The target is the photosystem II reaction center Psb28 protein.

Target sequence: MAVIQFIQGVNEDVIPDVRLTRSRDGSTGTATFRFANPKVLEAQTTNKGTITGMYLVDEEGELVTRDVNARFVNGKPQGIEAVYIMQSKEDWDRFMRFMERYSEDNGLTFTKANST

Starting nanobody, numbered sequentially along the chain: EVQLVESGGGVVQPGGSLRLSCAASGFDFSFRPMYWYRQAAGIERELIASITPFGRTNYVDSVKGRFTISRDNSENTMYLQMNSLRAEDTGLYYCASAKEVVFTRKPVEMDYWGQGTLVTVSS

Predicted structure:
Amino acid sequence: MAVIQFIQGVNEDVIPDVRLTRSRDGSTGTATFRFANPKVLEAQTTNKGTITGMYLVDEEGELVTRDVNARFVNGKPQGIEAVYIMQSKEDWDRFMRFMERYSEDNGLTFTKANST
Amino acid sequence: EVQLVESGGGVVQPGGSLRLSCAASGFDFSFRPMYWYRQAAGIERELIASITPFGRTNYVDSVKGRFTISRDNSENTMYLQMNSLRAEDTGLYYCASAKEVVFTRKPVEMDYWGQGTLVTVSS
Repeated sequence: MAVIQFIQGVNEDVIPDVRLTRSRDGSTGTATFRFANPKVLEAQTTNKGTITGMYLVDEEGELVTRDVNARFVNGKPQGIEAVYIMQSKEDWDRFMRFMERYSEDNGLTFTKANST
Repeated sequence: EVQLVESGGGVVQPGGSLRLSCAASGFDFSFRPMYWYRQAAGIERELIASITPFGRTNYVDSVKGRFTISRDNSENTMYLQMNSLRAEDTGLYYCASAKEVVFTRKPVEMDYWGQGTLVTVSS
């Protein structure tokens, strides 16, 4: 079981798109998470604490990033963008194990063919 | 410049086997999911198989159990082992990849294509 949290212990149920990039010299990889209208920005959720980061939680433990930015349009929350950086093959492999579990649980496809 | 070059196509009898290769250059192959498509005469290209950077595979039902996709990241090469070939498998086979690597519920569009390798299954 794999979940994403912005407040530790509070699961985020909105499913993001996750884009992977690599630096020009290949030394780092970056995962950019984009959440449209995430639950954590709703009034009821904000009473459970403040956003301290993005936590990727599975059976192996948690991965964390503090690079989390809310987006607002006309004073209303629109989304969250969070950036997770990978600096080694070990970081890449660990992140990919999380993403595989999360994708299976939530219907994301990394390489799924869309026949429609 | 990204280049994808397929090879291994040919003429085989029904029930036969072929192994296709896709040599990649000009991008970080080990970072990217890779895809096989095929195109029969008069039809749109169809996705038939995909493989993640760490080897998780997916297939359309029509090839499942007969075709095996694999990759060798050290050689920047993807493979398609095709067994129990049928006349309906005849077509032009392409390897492909996308410019962006994304996890999404949306359809994934390919930006990079090889020229294709022809497979003919004739009785």

Nothing here is measured: the structures and outcomes all come from computational prediction.

Q: What happens when the first step, Lys106Gln, removes a positive charge from the binder's CDR3?

A: Predicted affinity is about the same, so the parent sequence stands. Lys106 forms a salt bridge with target Asp17, whereas glutamine only grazes target Lys112. The lysine's bridge apparently adds little.

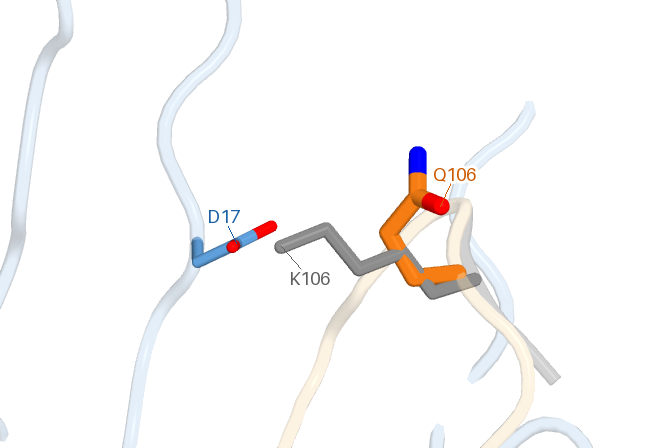
Lys106Gln beside target Asp17, with the old side chain in gray, the new one in orange and the target in blue. Dashes in these pictures mark polar contacts in a single prediction; some don't hold up in repeat predictions, and the text doesn't count them.

Q: How does Thr104Tyr, which puts a large ring into CDR3, fare?

A: It ranks lower and is dropped. Thr104 hydrogen bonds to target Asp17 and pairs its backbone with target Thr109. The tyrosine variant cannot be placed reliably, so crowding is only a possible explanation.

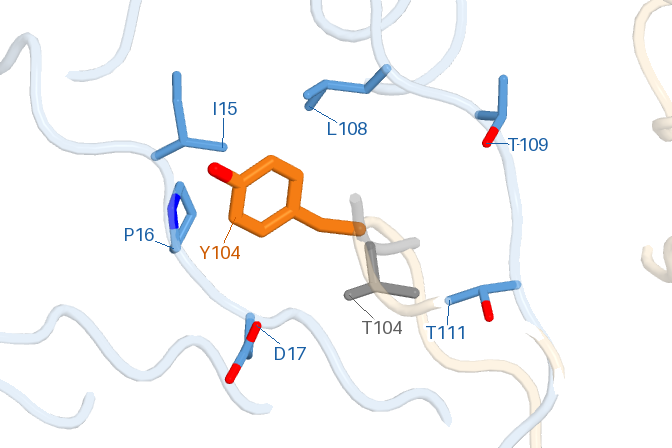
Thr104Tyr near target Asp17, Leu108 and Thr109.

Q: In CDR2, what comes of trading a ring for a branched chain with Phe54Ile?

A: The swap is computed to be neutral, and Phe54 stays. Both side chains rest against Met96 and Glu100 on a target helix, suggesting that this contact needs no aromatic ring.

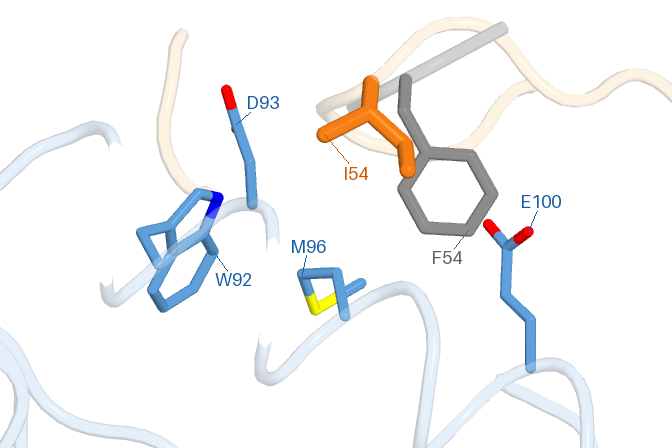
Phe54Ile with target Trp92, Met96 and Glu100.

Q: What does tryptophan do in CDR3, in the swap Thr104Trp?

A: It is predicted to impair binding, so threonine remains. The model offers no trustworthy arrangement to compare with threonine's hydrogen bonds to target Asp17 and Thr109. Together with the tyrosine result, this suggests that a small polar residue suits the position better than a bulky ring.

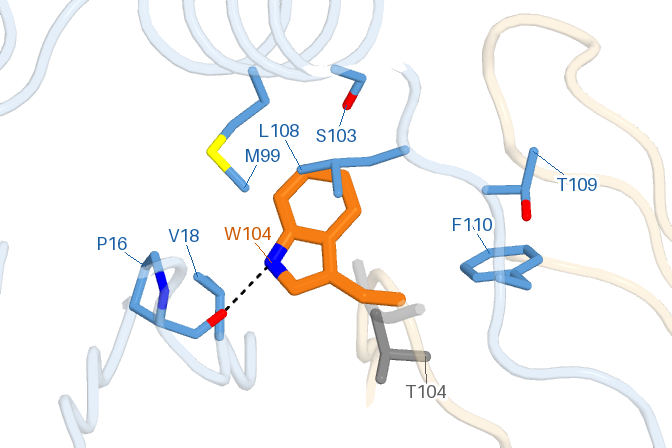
Thr104Trp among target Pro16, Val18, Leu108 and Thr109.

Q: Farther along CDR3, what is the effect of Pro107Tyr?

A: Predicted affinity is higher, and this becomes the parent sequence. Proline has no lasting contact with the target, while tyrosine lies against Lys112 and Ala113 in the target's C-terminal tail. Binder Tyr35 also gains contact with Ala113, and framework Tyr37 hydrogen bonds to the backbone of target Asn114 and meets target Thr116. The broad ring may help settle the tail against the nanobody.

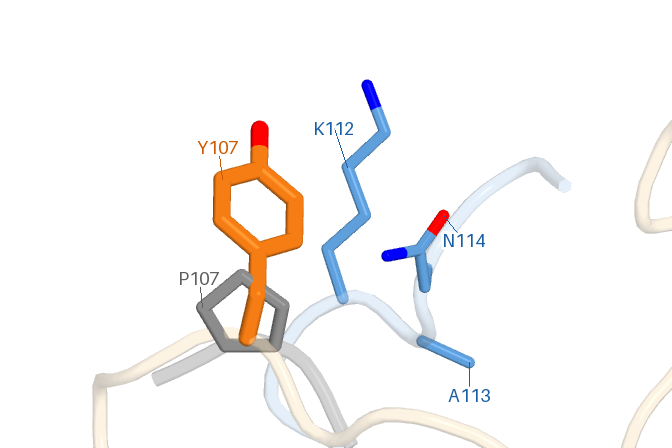
Pro107Tyr alongside target Lys112, Ala113 and Asn114.

Q: Suppose Arg56Ser shortens a charged side chain in CDR2. What follows?

A: The ranking hardly moves, and Arg56 is retained. Its salt bridges to target Glu100 and Glu104 disappear, and serine finds no consistent partner. Such bridges can be worth little when water competes for the charges, which may be the case here.

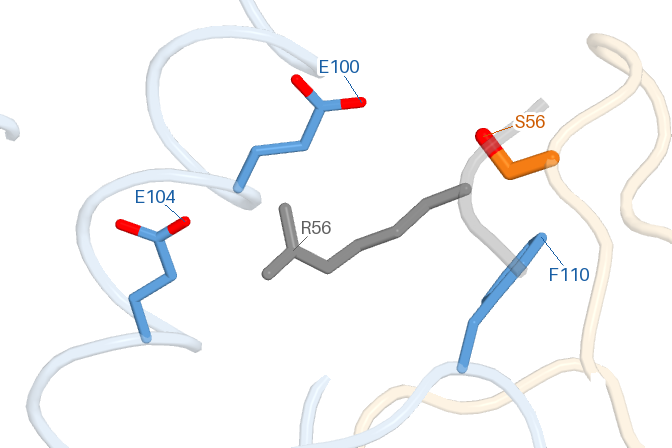
Arg56Ser with target Glu100, Glu104 and Phe110.

Q: Turning to CDR1, how does Asp28Pro compare with the parent sequence?

A: It is predicted to bind far worse and is discarded. Asp28 lies against target Arg22 and forms a salt bridge with it. Proline has no charge and restricts the backbone. Either could matter, but the variant's modelled position is too uncertain to tell.

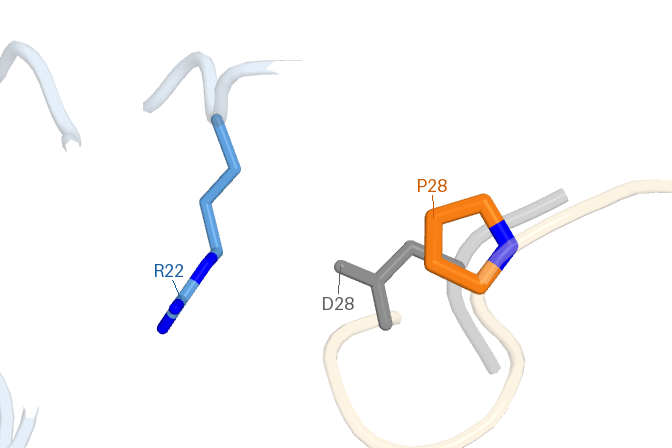
Asp28Pro next to target Arg22.

Q: What if one positive side chain replaces another in CDR3, as in Lys106Arg?

A: This step is computed to be favorable and is carried forward. Arginine keeps the salt bridge to target Asp17, although it approaches the like charge of target Arg19. Binder Val102 gains contact with target Val18, and binder Phe103 with target Leu108. Since glutamine roughly matches lysine, the benefit may come from how arginine's broad, flat tip seats the loop, beyond charge alone.

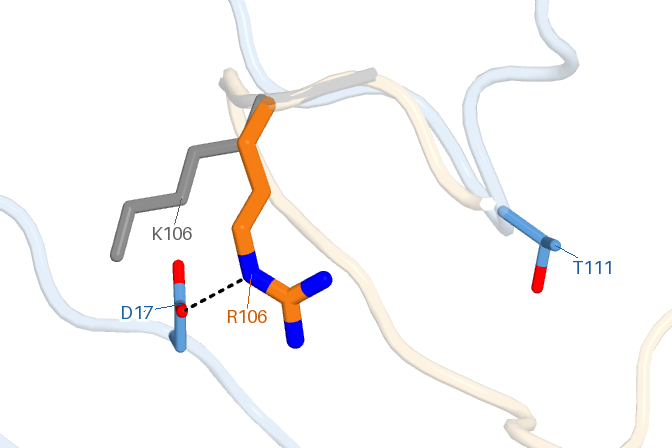
Lys106Arg with target Asp17 and Thr111.

Q: Phe31Tyr adds a hydroxyl to a CDR1 ring. What does that do?

A: Predicted affinity is much lower, so Phe31 stays. Phenylalanine nestles among target Leu20, Thr21, Arg22 and Trp92, while tyrosine keeps only Arg22 and Trp92. Binder Tyr35 and Tyr37 also lose hydrogen bonds to the target's tail. The hydroxyl probably fits poorly in this snug, largely nonpolar spot.

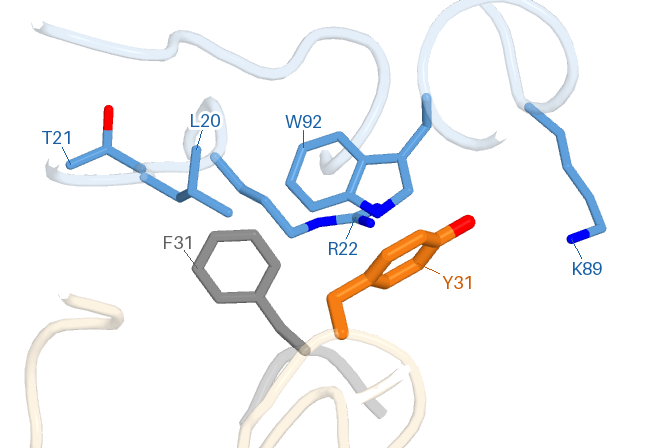
Phe31Tyr among target Leu20, Thr21, Arg22 and Trp92.

Q: How does CDR3 respond to an uncharged aromatic, with Arg106Tyr?

A: The design ranks far lower, and arginine is kept. The salt bridge to target Asp17 gives way to a glancing touch, and binder Tyr35 and Tyr37 lose contacts with the tail. Lost charge is unlikely to be the whole story, given that glutamine is tolerated, so the rigid ring may also disturb the loop's fit.

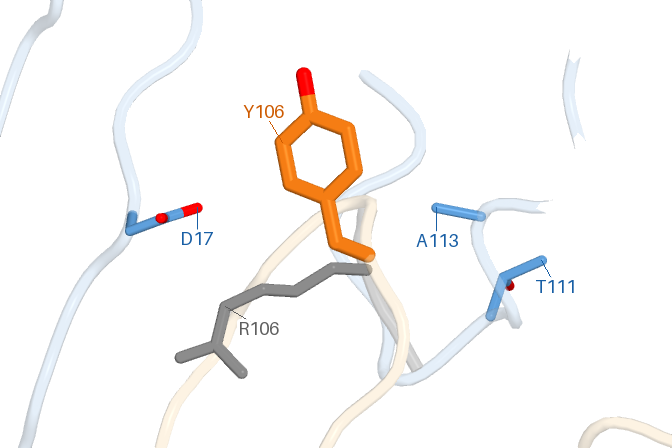
Arg106Tyr near target Asp17, Thr111 and Ala113.

Q: Val108Thr, also in CDR3, keeps the shape and changes the polarity. Where does it rank?

A: It ranks lower and is set aside. Both residues touch target Thr111 and pair backbones with target Lys112, but threonine lacks valine's backbone hydrogen bond to target Asn114. Binder Glu109 loses its bond to Asn114 too. A nonpolar side chain may keep this stretch better aligned with the tail.

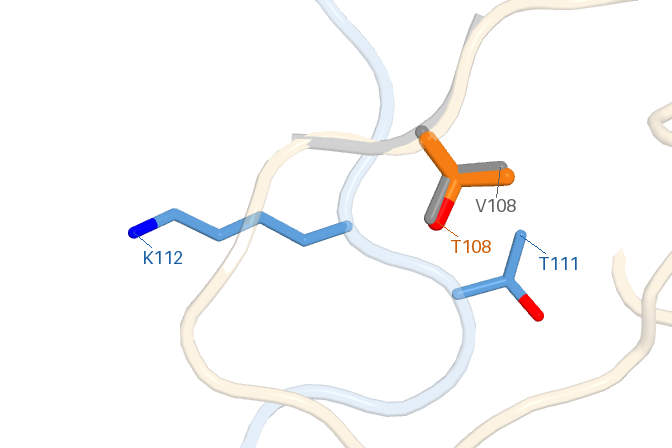
Val108Thr beside target Thr111 and Lys112.

Q: What results when Phe54Arg brings a positive charge into CDR2?

A: Predicted binding is essentially unchanged, and so is the parent sequence. Arginine preserves the contact with target Met96 and adds a salt bridge to target Glu100, while binder Val108 loses its backbone bond to target Asn114. With phenylalanine, isoleucine and arginine all comparable, this position looks permissive.

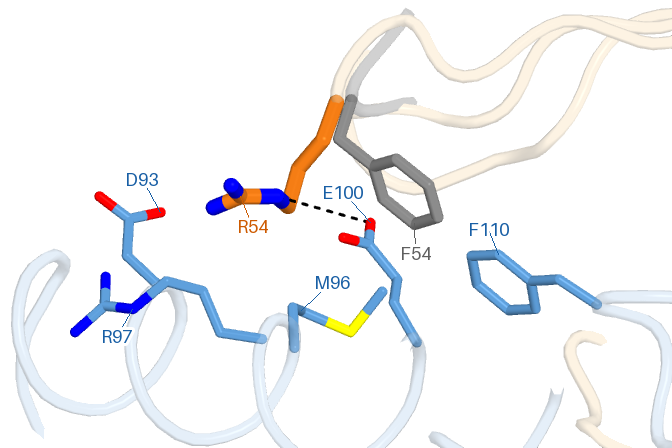
Phe54Arg with target Met96, Arg97 and Glu100.

Q: With Arg106 now in place, what does returning its neighbor to proline, Tyr107Pro, do?

A: The reversal is computed to be unfavorable, so Tyr107 remains. Tyrosine covers target Lys112, Ala113 and Asn114, whereas proline misses Ala113. Binder Arg105 also loses hydrogen bonds to target Asn106 and Lys112. This supports the idea that the ring helps organize the loop against the tail.

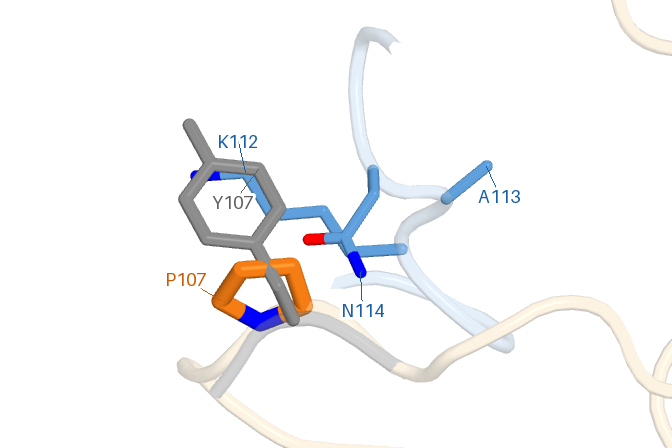
Tyr107Pro alongside target Lys112, Ala113 and Asn114.

Q: How about a smaller hydrophobic residue in the middle of CDR3, Phe103Val?

A: It is predicted to impair binding severely and is not kept. Phe103 reaches target Val18, Leu20, Met96, Met99, Leu108 and Phe110, a hydrophobic cluster drawn from strand, helix and loop. Valine retains the backbone hydrogen bond to Val18 but loses the packing against Val18, Leu20 and Met96, probably leaving the pocket underfilled.

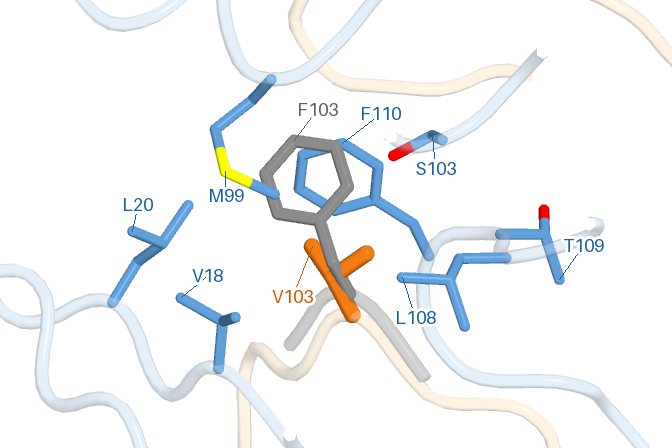
Phe103Val among target Val18, Leu20, Met99, Leu108 and Phe110.

Q: Back in CDR1, what is the outcome of the acidic swap Tyr35Asp?

A: It is computed to be strongly unfavorable, and the parent sequence stands. Tyr35 hydrogen bonds to the backbone of target Thr111 and leans on target Ala113, while aspartate scarcely reaches Thr111. Framework Tyr37 and Leu47 lose tail contacts as well. A short, charged side chain seems a poor support for the tail.

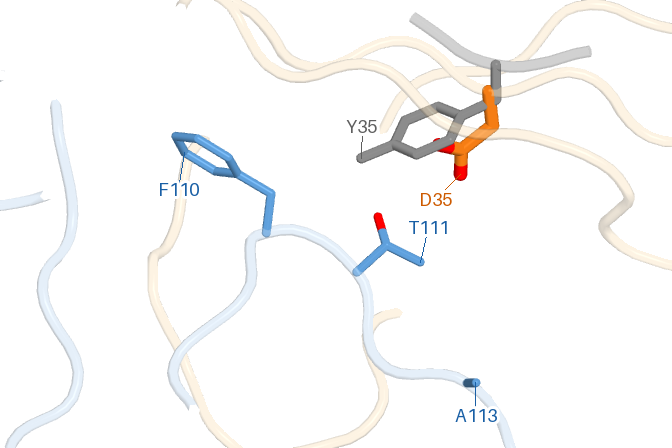
Tyr35Asp near target Phe110, Thr111 and Ala113.

Q: And if the same residue loses only its hydroxyl, through Tyr35Phe?

A: The variant is predicted to bind better and becomes the parent sequence. Phenylalanine gives up the hydrogen bond but sits against target Thr111 and Ala113. The backbone of binder Glu100 now bonds to Thr111, though binder Val108 loses its bond to target Asn114. Set beside the aspartate result, this suggests that the ring matters and the hydroxyl is dispensable.

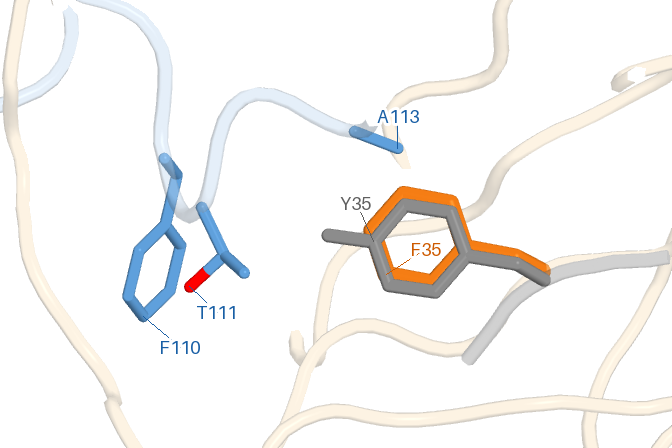
Tyr35Phe with target Phe110, Thr111 and Ala113.

Q: Thr52Ser takes a methyl group out of CDR2. How does this step turn out?

A: Predicted affinity is lower, so threonine stays. Both residues touch target Phe110, and the contacts do not account for the difference.

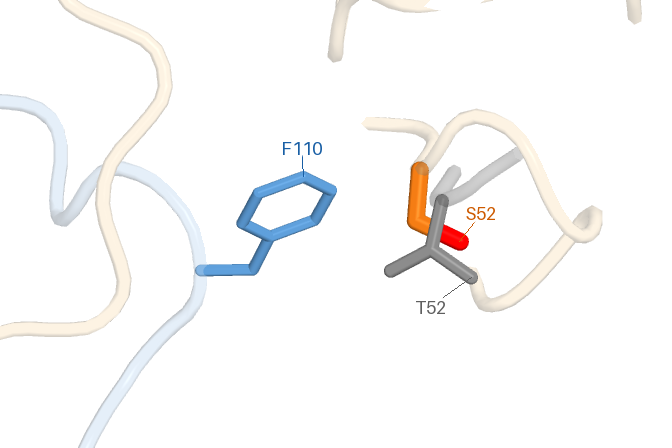
Thr52Ser beside target Phe110.

Q: What does a negative charge in CDR3 bring, with Tyr107Glu?

A: The design is predicted to bind worse, and tyrosine is retained. Glutamate still touches target Lys112 and Asn114, but it forms no salt bridge with the lysine and loses target Ala113. Binder Arg105 also loses its backbone hydrogen bond to Lys112. Proline misses Ala113 too, so the ring's coverage of the tail is a likely source of its advantage.

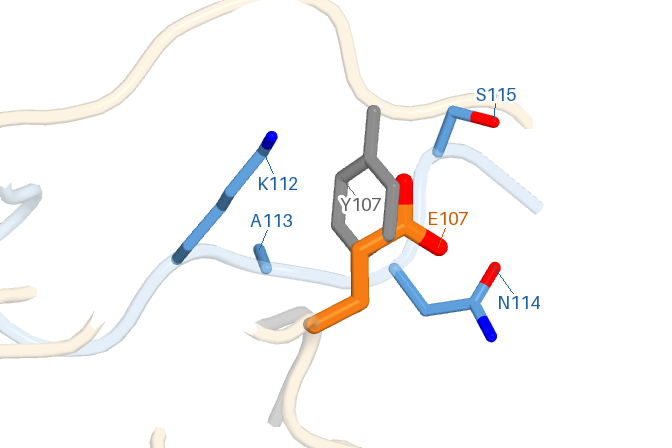
Tyr107Glu alongside target Lys112, Ala113, Asn114 and Ser115.

The best design overall carries Tyr35Phe, Lys106Arg and Pro107Tyr. It ranks far higher than the starting nanobody, and its interface is predicted with confidence.

Final sequence: EVQLVESGGGVVQPGGSLRLSCAASGFDFSFRPMFWYRQAAGIERELIASITPFGRTNYVDSVKGRFTISRDNSENTMYLQMNSLRAEDTGLYYCASAKEVVFTRRYVEMDYWGQGTLVTVSS

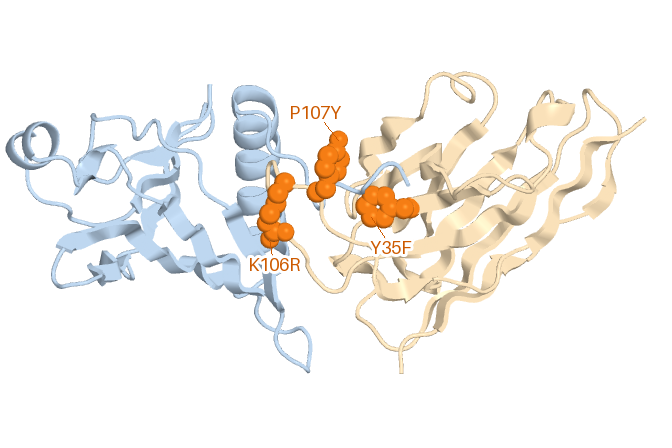
The whole final complex, with the target in pale blue, the binder in pale orange and the side chains changed by Tyr35Phe, Lys106Arg and Pro107Tyr as orange spheres.

What, then, does Psb28 want from a binder? The predictions favor a CDR3 that pairs its backbone with the target's strand at Val18 and Leu20 and with its tail at Thr109, Thr111 and Lys112. Within that loop, they favor a large hydrophobic Phe103 in the pocket, with a small polar Thr104 and an arginine at 106 facing target Asp17. In CDR1, they favor acidic Asp28 beside target Arg22 and the plain ring of Phe31 against target Leu20 and Trp92.

Along the target's tail, the preferred binder residues are aromatic Phe35 and Tyr107, nonpolar Val108, and threonine over serine at 52, with framework Tyr37 and Leu47 adding contacts. Binder positions 54 and 56 look tolerant, and adding or removing their salt bridges to the helix changes little. The predictions argue against bulky rings at 104 or 106, a smaller residue at 103, proline at 28 or 107, acids at 35 or 107, and hydroxyls at 31, 35 or 108.